The binder covers a largely helical surface on the Mor transcription activator domain-containing protein from Candidatus Epulonipiscium sp, where hydrophobic side chains lie among charged ones. The starting design is a 92-residue minibinder with three helices. All structures and effects on binding described here are computed predictions, not laboratory measurements.

Target sequence: MLIKSCNADNLPEPYNLYAELIGVDKLYILSKELGGTAIYIPKTQYLLKEVMEAQLKKEFDGGNYKKLAQKYNVCEKTIRNWLKN

Starting binder: SPEARRAAKLRHQFQMLLILVVGAVARTKLLERAAPPDDERERRRIREMKRENARLDELLEEVQGSEDLDEIQQLNVEMATTIMKVEKKLAQ

Backbone model:
Amino acid sequence: MLIKSCNADNLPEPYNLYAELIGVDKLYILSKELGGTAIYIPKTQYLLKEVMEAQLKKEFDGGNYKKLAQKYNVCEKTIRNWLKN
Amino acid sequence: SPEARRAAKLRHQFQMLLILVVGAVARTKLLERAAPPDDERERRRIREMKRENARLDELLEEVQGSEDLDEIQQLNVEMATTIMKVEKKLAQ
Repeated sequence: MLIKSCNADNLPEPYNLYAELIGVDKLYILSKELGGTAIYIPKTQYLLKEVMEAQLKKEFDGGNYKKLAQKYNVCEKTIRNWLKN
Repeated sequence: SPEARRAAKLRHQFQMLLILVVGAVARTKLLERAAPPDDERERRRIREMKRENARLDELLEEVQGSEDLDEIQQLNVEMATTIMKVEKKLAQ
């Protein structure tokens, strides 16, 4: 059975309600990746920092804070903070 | 091994980004349901977020189909930047 062929109406509560909000395909990916686990979710900014740090270090030239802030659509303070340490 | 540690880190990043994608998609849907049909500014904001959310769906699929750690890293960066666009619009 392919999960992608199911729609939200074929799932029992509460999963039909989740599928209505996010789509059956993302509900499946969540179940596959994280099903049966308890997780701590850090603040959004901290998560994004962890993902962006290596890329920013490659692109940083010693002074291009404003350009990086524009490119990545964050304030300059955020770029300065992410490049610290 | 260093390669195994890198793969685990990138998978953890993907899992966390997946949570943020889910949150962005759910909040966009709730805003759409609540938006007045004649509020054109709000409808345009929602359309823009939906376009970014569609890109996020594509990126999720690309990560799942990849075994190349450099590619996964770049896809995670693109997911993060796209999430930042949606989050900024959600905060308006």

Each mutant is built on the current lead, the best design so far, and compared with it. Replacements are always in the binder.

## Mutant 1

What does V25D+Q64L+K88Y, with a replacement in each helix, do to the starting design?

Result: The mutant ranks worse. Binder Asp25 forms a salt bridge with target Lys26 but gives up valine's packing against target Ile22. Binder Tyr88 loses lysine's hydrogen bond to target Asn73, while Leu64 still meets target Ile29. The cost cannot be assigned to one replacement.

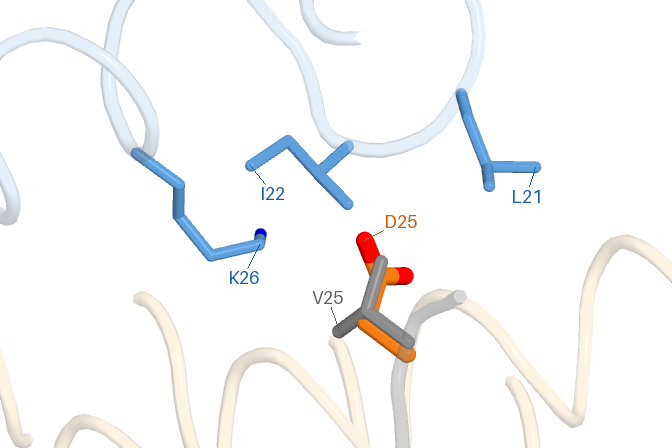
V25D near target Leu21, Ile22 and Lys26, with the old side chain gray, the new one orange and target residues blue. Only one of the repeated predictions is pictured each time, with dashes for its possible hydrogen bonds; a bond that most other predictions lack is treated as absent in the text.

## Mutant 2

How does helix 1 respond to L18P+L20R+V25I?

Result: It ranks far worse, and no reliable complex is predicted. In the current lead, binder Leu18 rests against target Ile29, Leu30 and Glu33, and binder Leu20 against target Thr44 and Leu47. Proline may disrupt the helix, and arginine may bring charge into a hydrophobic contact.

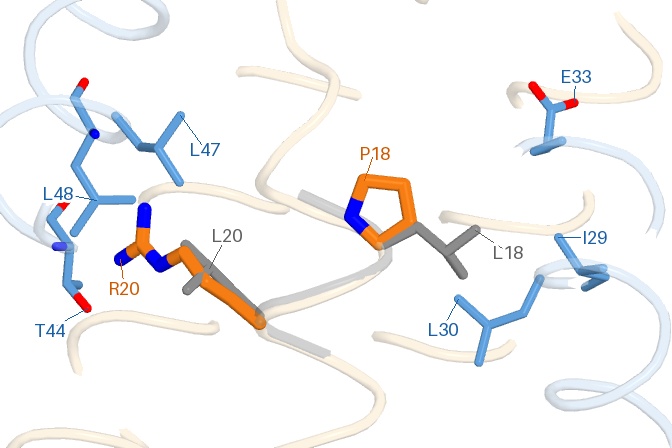
L18P and L20R, laid onto the earlier pose, near target Ile29, Leu30, Glu33, Thr44 and Leu47.

## Mutant 3

What follows from M16F+L18A+V25L, also in helix 1?

Result: This combination ranks far worse, with no dependable pose. Alanine probably cannot fill the space binder Leu18 occupies, though phenylalanine near target Leu47 or leucine near target Ile22 could also interfere.

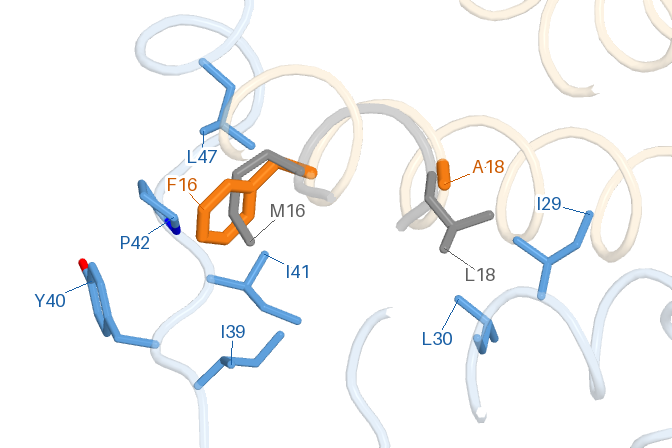
M16F and L18A with target Ile29, Leu30, Ile39, Ile41 and Leu47.

## Mutant 4

Where does Q15E+V77T+K88P, spanning helices 1 and 3, place?

Result: It ranks about level with the current lead. Binder Glu15 loses glutamine's hydrogen bonds to target Glu33, but binder Arg11 and Gln64 form new ones there, perhaps compensating. Binder Thr77, similar in shape to valine, stays against target Met52 and Gln55. Binder Pro88 only grazes target Asn73, suggesting that lysine's hydrogen bond is dispensable.

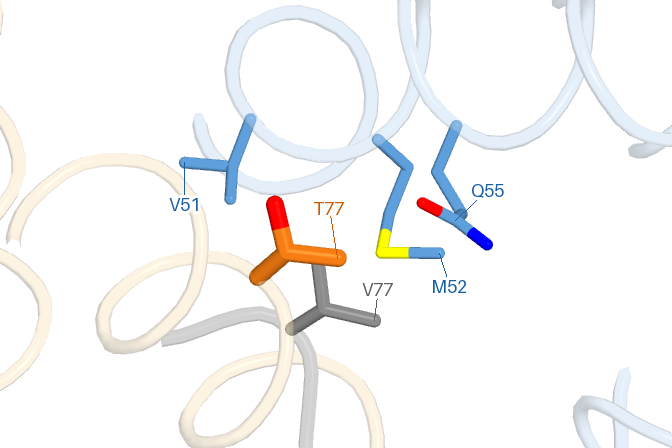
V77T beside target Val51, Met52 and Gln55.

## Mutant 5

What happens with Q15E+A26M+V77M in the same helices?

Result: The ranking is worse. Binder Met26 keeps alanine's contact with target Leu21, and binder Met77 keeps valine's with target Met52 and Gln55, but binder Val25 and Leu60 lose touch with target Lys26. Since mutant 4 tolerates Q15E, the added bulk is the likelier cause.

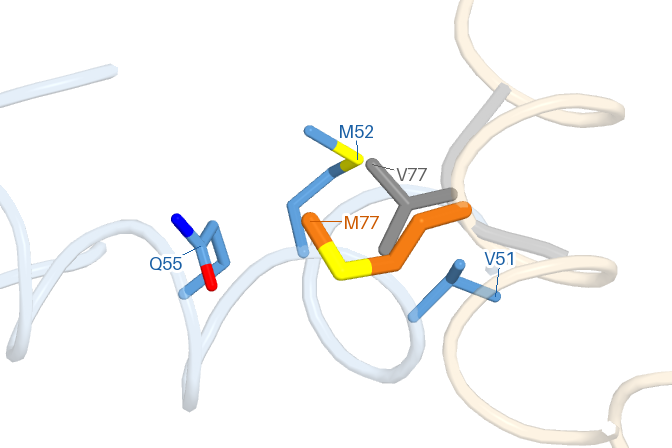
V77M beside target Val51, Met52 and Gln55.

## Mutant 6

How does P36G+E62R+N76E, in a loop and helices 2 and 3, compare?

Result: The ranking is essentially unchanged. Binder positions 36 and 62 have no lasting contact with the target, and position 76 only brushes target Val51 before and after, which probably explains the tolerance.

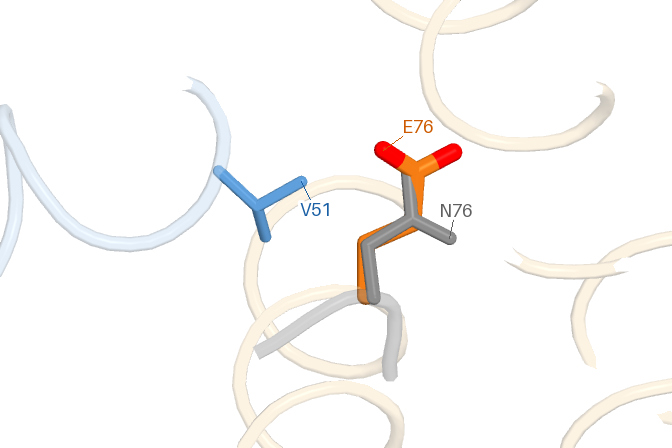
N76E near target Val51.

## Mutant 7

What comes of A26L+N76F+T81F, which enlarges side chains in helices 1 and 3?

Result: This mutant ranks worse. Binder Leu26 still meets target Leu21, but binder Leu30 no longer does. Binder Phe81 keeps threonine's contact with target Tyr72 and loses target Met52, while Phe76 hardly reaches target Val51. The larger groups may fit this surface less closely.

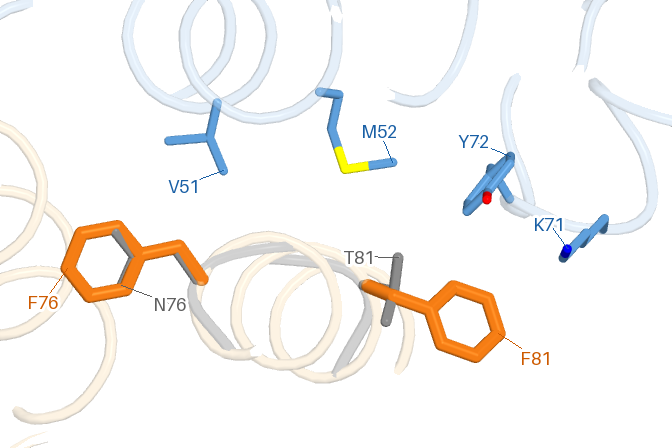
T81F and N76F near target Val51, Met52, Lys71 and Tyr72.

## Mutant 8

How does R11K+D57W+T81M, touching all three helices, fare?

Result: It ranks worse than the current lead. Binder Lys11 lacks arginine's salt bridge to target Glu33, and binder Trp57 trades aspartate's salt bridge with target Lys26 for packing. Binder Met81 retains target Tyr72 but not Met52. Any of these losses could contribute.

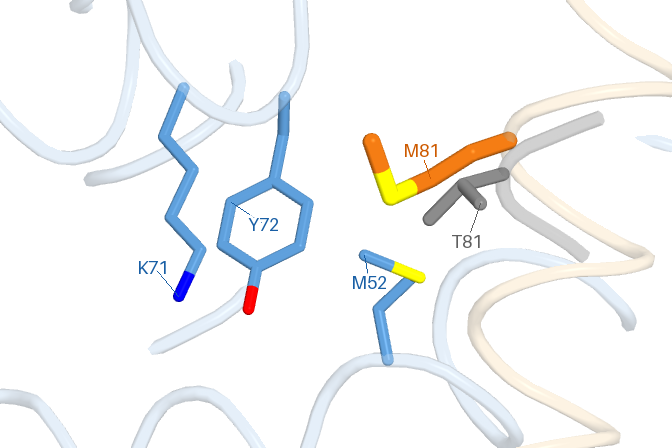
T81M near target Met52, Lys71 and Tyr72.

## Mutant 9

What is the effect of L20I+Q64M+K88R, again spread across the helices?

Result: The mutant and the current lead rank about equally. Binder Ile20 preserves leucine's contacts, and Arg88 still hydrogen-bonds to target Asn73, now through that residue's backbone. Binder Met64 reaches beyond target Ile29 to Lys32 and Glu33, with no net benefit in this combination.

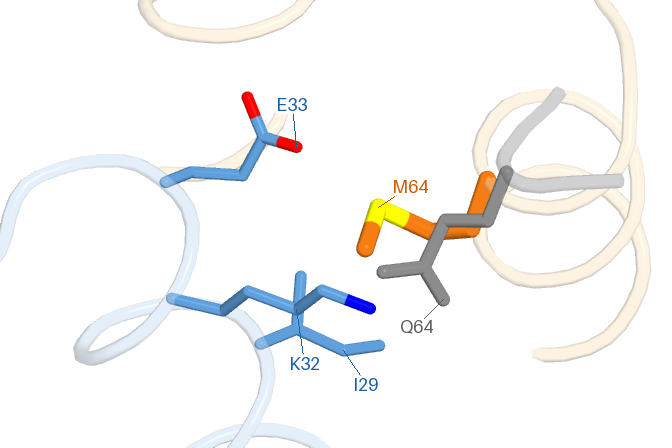
Q64M with target Ile29, Lys32 and Glu33.

## Mutant 10

What does M84K do on its own in helix 3?

Result: The ranking holds about steady. Binder Met84 lies against target Leu48, Met52 and Trp82, whereas lysine meets target Asn73, with a backbone hydrogen bond. Binder Ile83 picks up target Leu48, perhaps offsetting the lost packing.

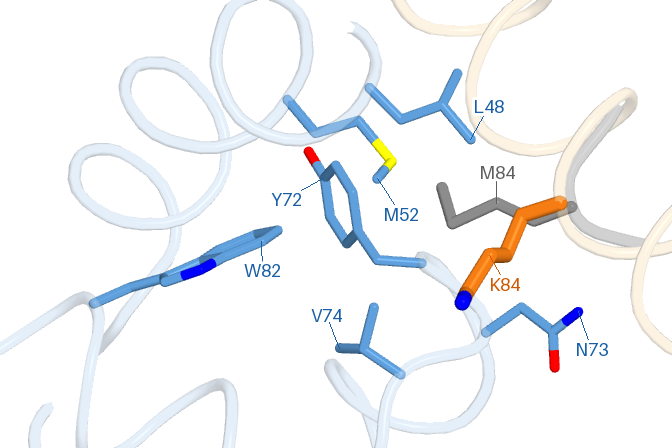
M84K among target Leu48, Met52, Asn73 and Trp82.

## Mutant 11

How does I19W alone, in helix 1, compare?

Result: Tryptophan ranks worse. It keeps isoleucine's contacts with target Leu34, Ile39 and Ile41 and adds Leu30. The contacts alone do not explain the decline, but the large ring may crowd this hydrophobic patch.

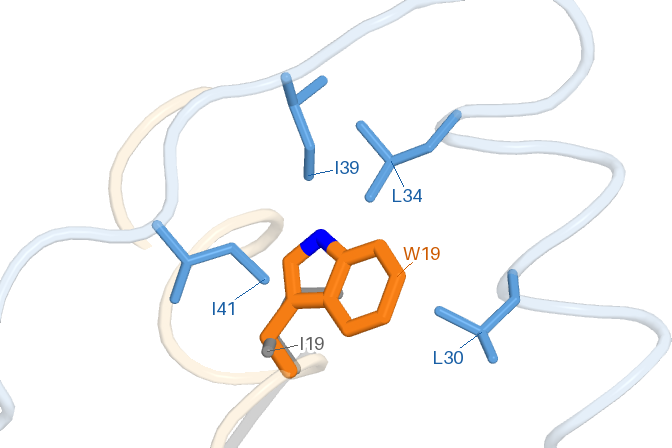
I19W with target Leu30, Leu34, Ile39 and Ile41.

## Mutant 12

Where does I19L+V25E+M84Q, in helices 1 and 3, land?

Result: It ranks much the same. Binder Leu19 matches isoleucine in size and contacts. Binder Glu25 exchanges valine's packing for a salt bridge to target Lys26, and binder Gln84 keeps target Leu48 while hydrogen-bonding to the backbone of target Asn73. Both positions apparently accept polar groups that find a partner.

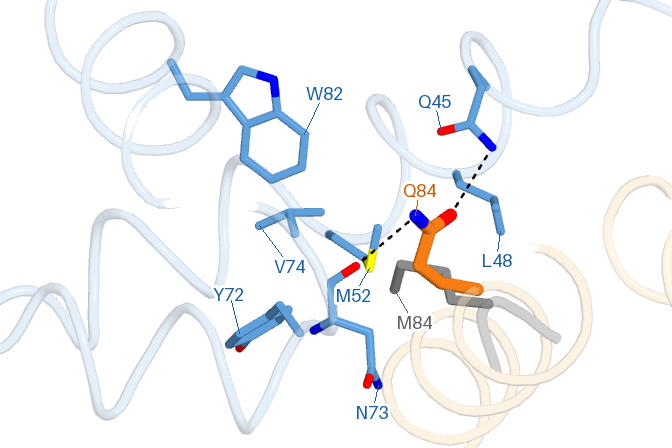
M84Q among target Leu48, Met52, Asn73 and Trp82.

## Mutant 13

What does Q13Y+M16R+Q64M, in helices 1 and 2, bring?

Result: It ranks better and becomes the current lead. Binder Tyr13 keeps glutamine's contact with target Val51 and both packs against and hydrogen-bonds to target Glu50. Binder Arg16 retains methionine's contact with target Leu47 and adds a hydrogen bond to the backbone of target Tyr40. Binder Met64 spreads as in mutant 9, whose unchanged ranking points tentatively to the helix 1 pair as the source of the gain.

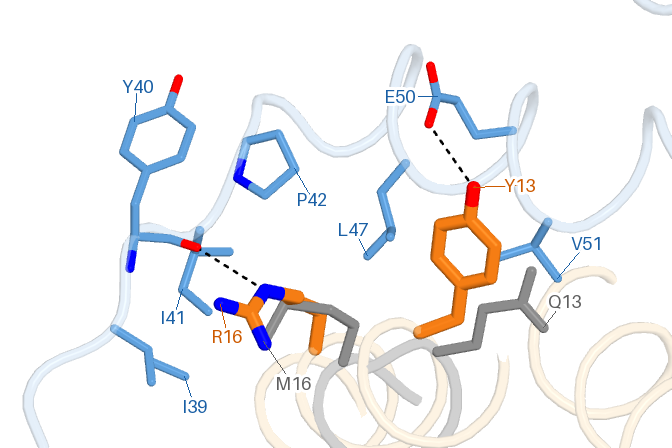
M16R and Q13Y near target Tyr40, Leu47, Glu50 and Val51.

## Mutant 14

How does I19V, in helix 1, affect the current lead?

Result: Valine ranks better and is carried forward. Binder Ile19 touches target Leu34 and Ile41 in this background, while valine keeps only Ile41. With leucine tolerated and tryptophan unfavorable, the site may be tight, so that a smaller side chain lets the helix settle.

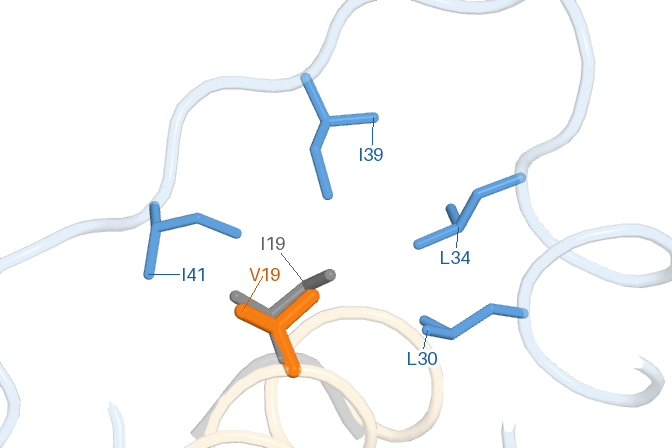
I19V with target Leu30, Leu34, Ile39 and Ile41.

## Mutant 15

What happens with Y13K alone in helix 1?

Result: The mutant ranks far worse. Binder Lys13 still lies against target Glu50 and Val51, though its hydrogen bond goes to the Glu50 backbone, as the original glutamine's does. Such similar contacts hardly explain so large a drop, but a rigid ring may cover this surface better than a flexible chain.

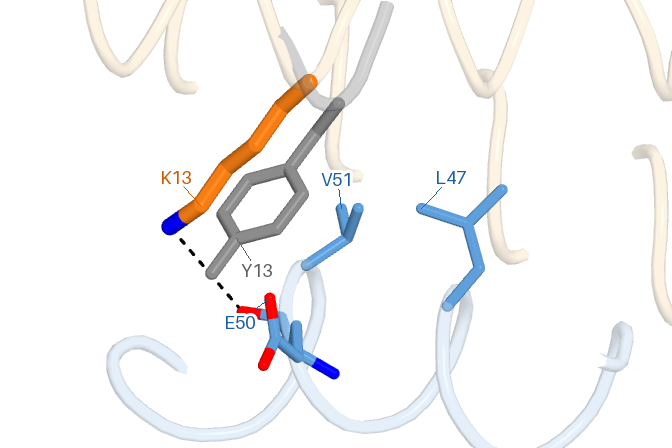
Y13K beside target Leu47, Glu50 and Val51.

## Mutant 16

How does V19Q+R33E+A80G, in helices 1 and 3, perform?

Result: It ranks far worse, without a trustworthy pose. Glutamine would bring a polar group to target Ile41, and glutamate at binder position 33 could repel nearby target Glu20. Glycine may loosen helix 3 where binder Ala80 skims target Val51 and Met52. These possibilities cannot be separated.

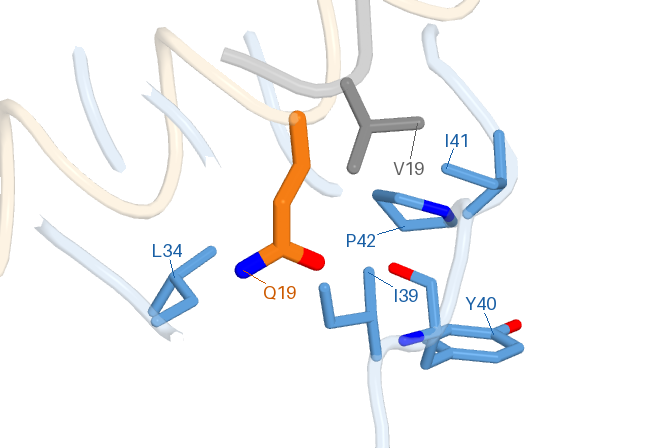
V19Q near target Leu34, Ile39, Tyr40, Ile41 and Pro42.

## Mutant 17

What is the outcome of R11K+Q73H+A80L, also in helices 1 and 3?

Result: This mutant ranks better and takes over as the current lead. Binder Leu80 packs against target Met52, Gln55 and Tyr72, plausibly filling space that alanine leaves open. Binder Lys11 keeps the salt bridge to target Glu33 this time, while His73 loses glutamine's hydrogen bond to target Gln55. Binder Arg16 trades its bond to target Tyr40 for a salt bridge with target Glu50, and binder Tyr13 now hydrogen-bonds to the backbone of target Val51. The credit belongs to the combination.

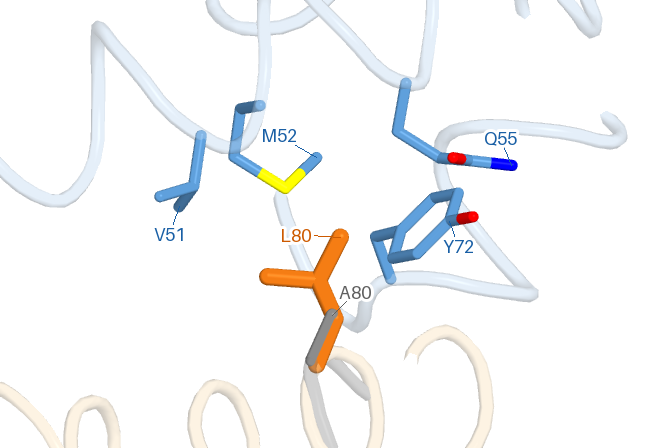
A80L, with the old binder laid onto the new pose, near target Val51, Met52, Gln55 and Tyr72.

## The final design

The best design overall is mutant 17, carrying R11K+Q13Y+M16R+I19V+Q64M+Q73H+A80L. It ranks far better than the start, and its interface is predicted with confidence.

Final binder: SPEARRAAKLKHYFQRLLVLVVGAVARTKLLERAAPPDDERERRRIREMKRENARLDELLEEVMGSEDLDEIHQLNVEMLTTIMKVEKKLAQ

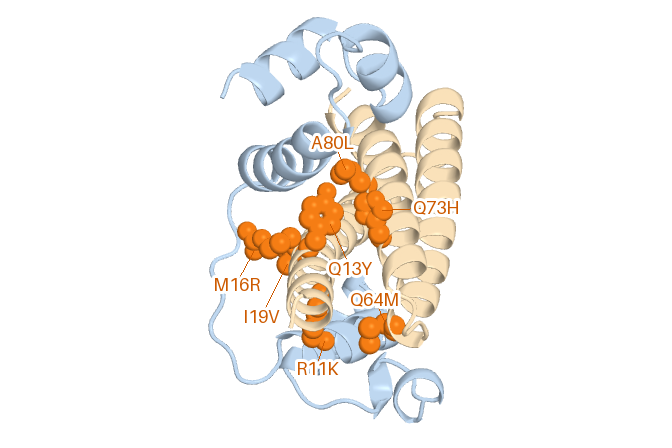
The final complex, with the target pale blue, the binder pale orange and side chains that differ from the start as orange spheres.

## What this target wants

The predictions favor a hydrophobic core on binder helix 1: Leu18 against target Ile29 and Leu30, leucine or isoleucine at 20 against target Leu47, and a compact valine at 19 beside target Ile41. The clearest preferences are that valine and tyrosine at binder position 13, next to target Val51.

The favored combinations also place binder Arg16 near target Glu50, Met64 across target Ile29, Lys32 and Glu33, and Leu80 against target Met52 and Tyr72. Salt bridges from binder positions 11 and 57 to target Glu33 and Lys26 persist, while binder positions 84 and 88 appear more forgiving.

The predictions argue against tryptophan at binder position 19 and lysine at 13. Less certainly, because these changes come only in combinations, they disfavor proline or alanine at 18, arginine at 20, glutamine at 19, and larger side chains at 26 and 81.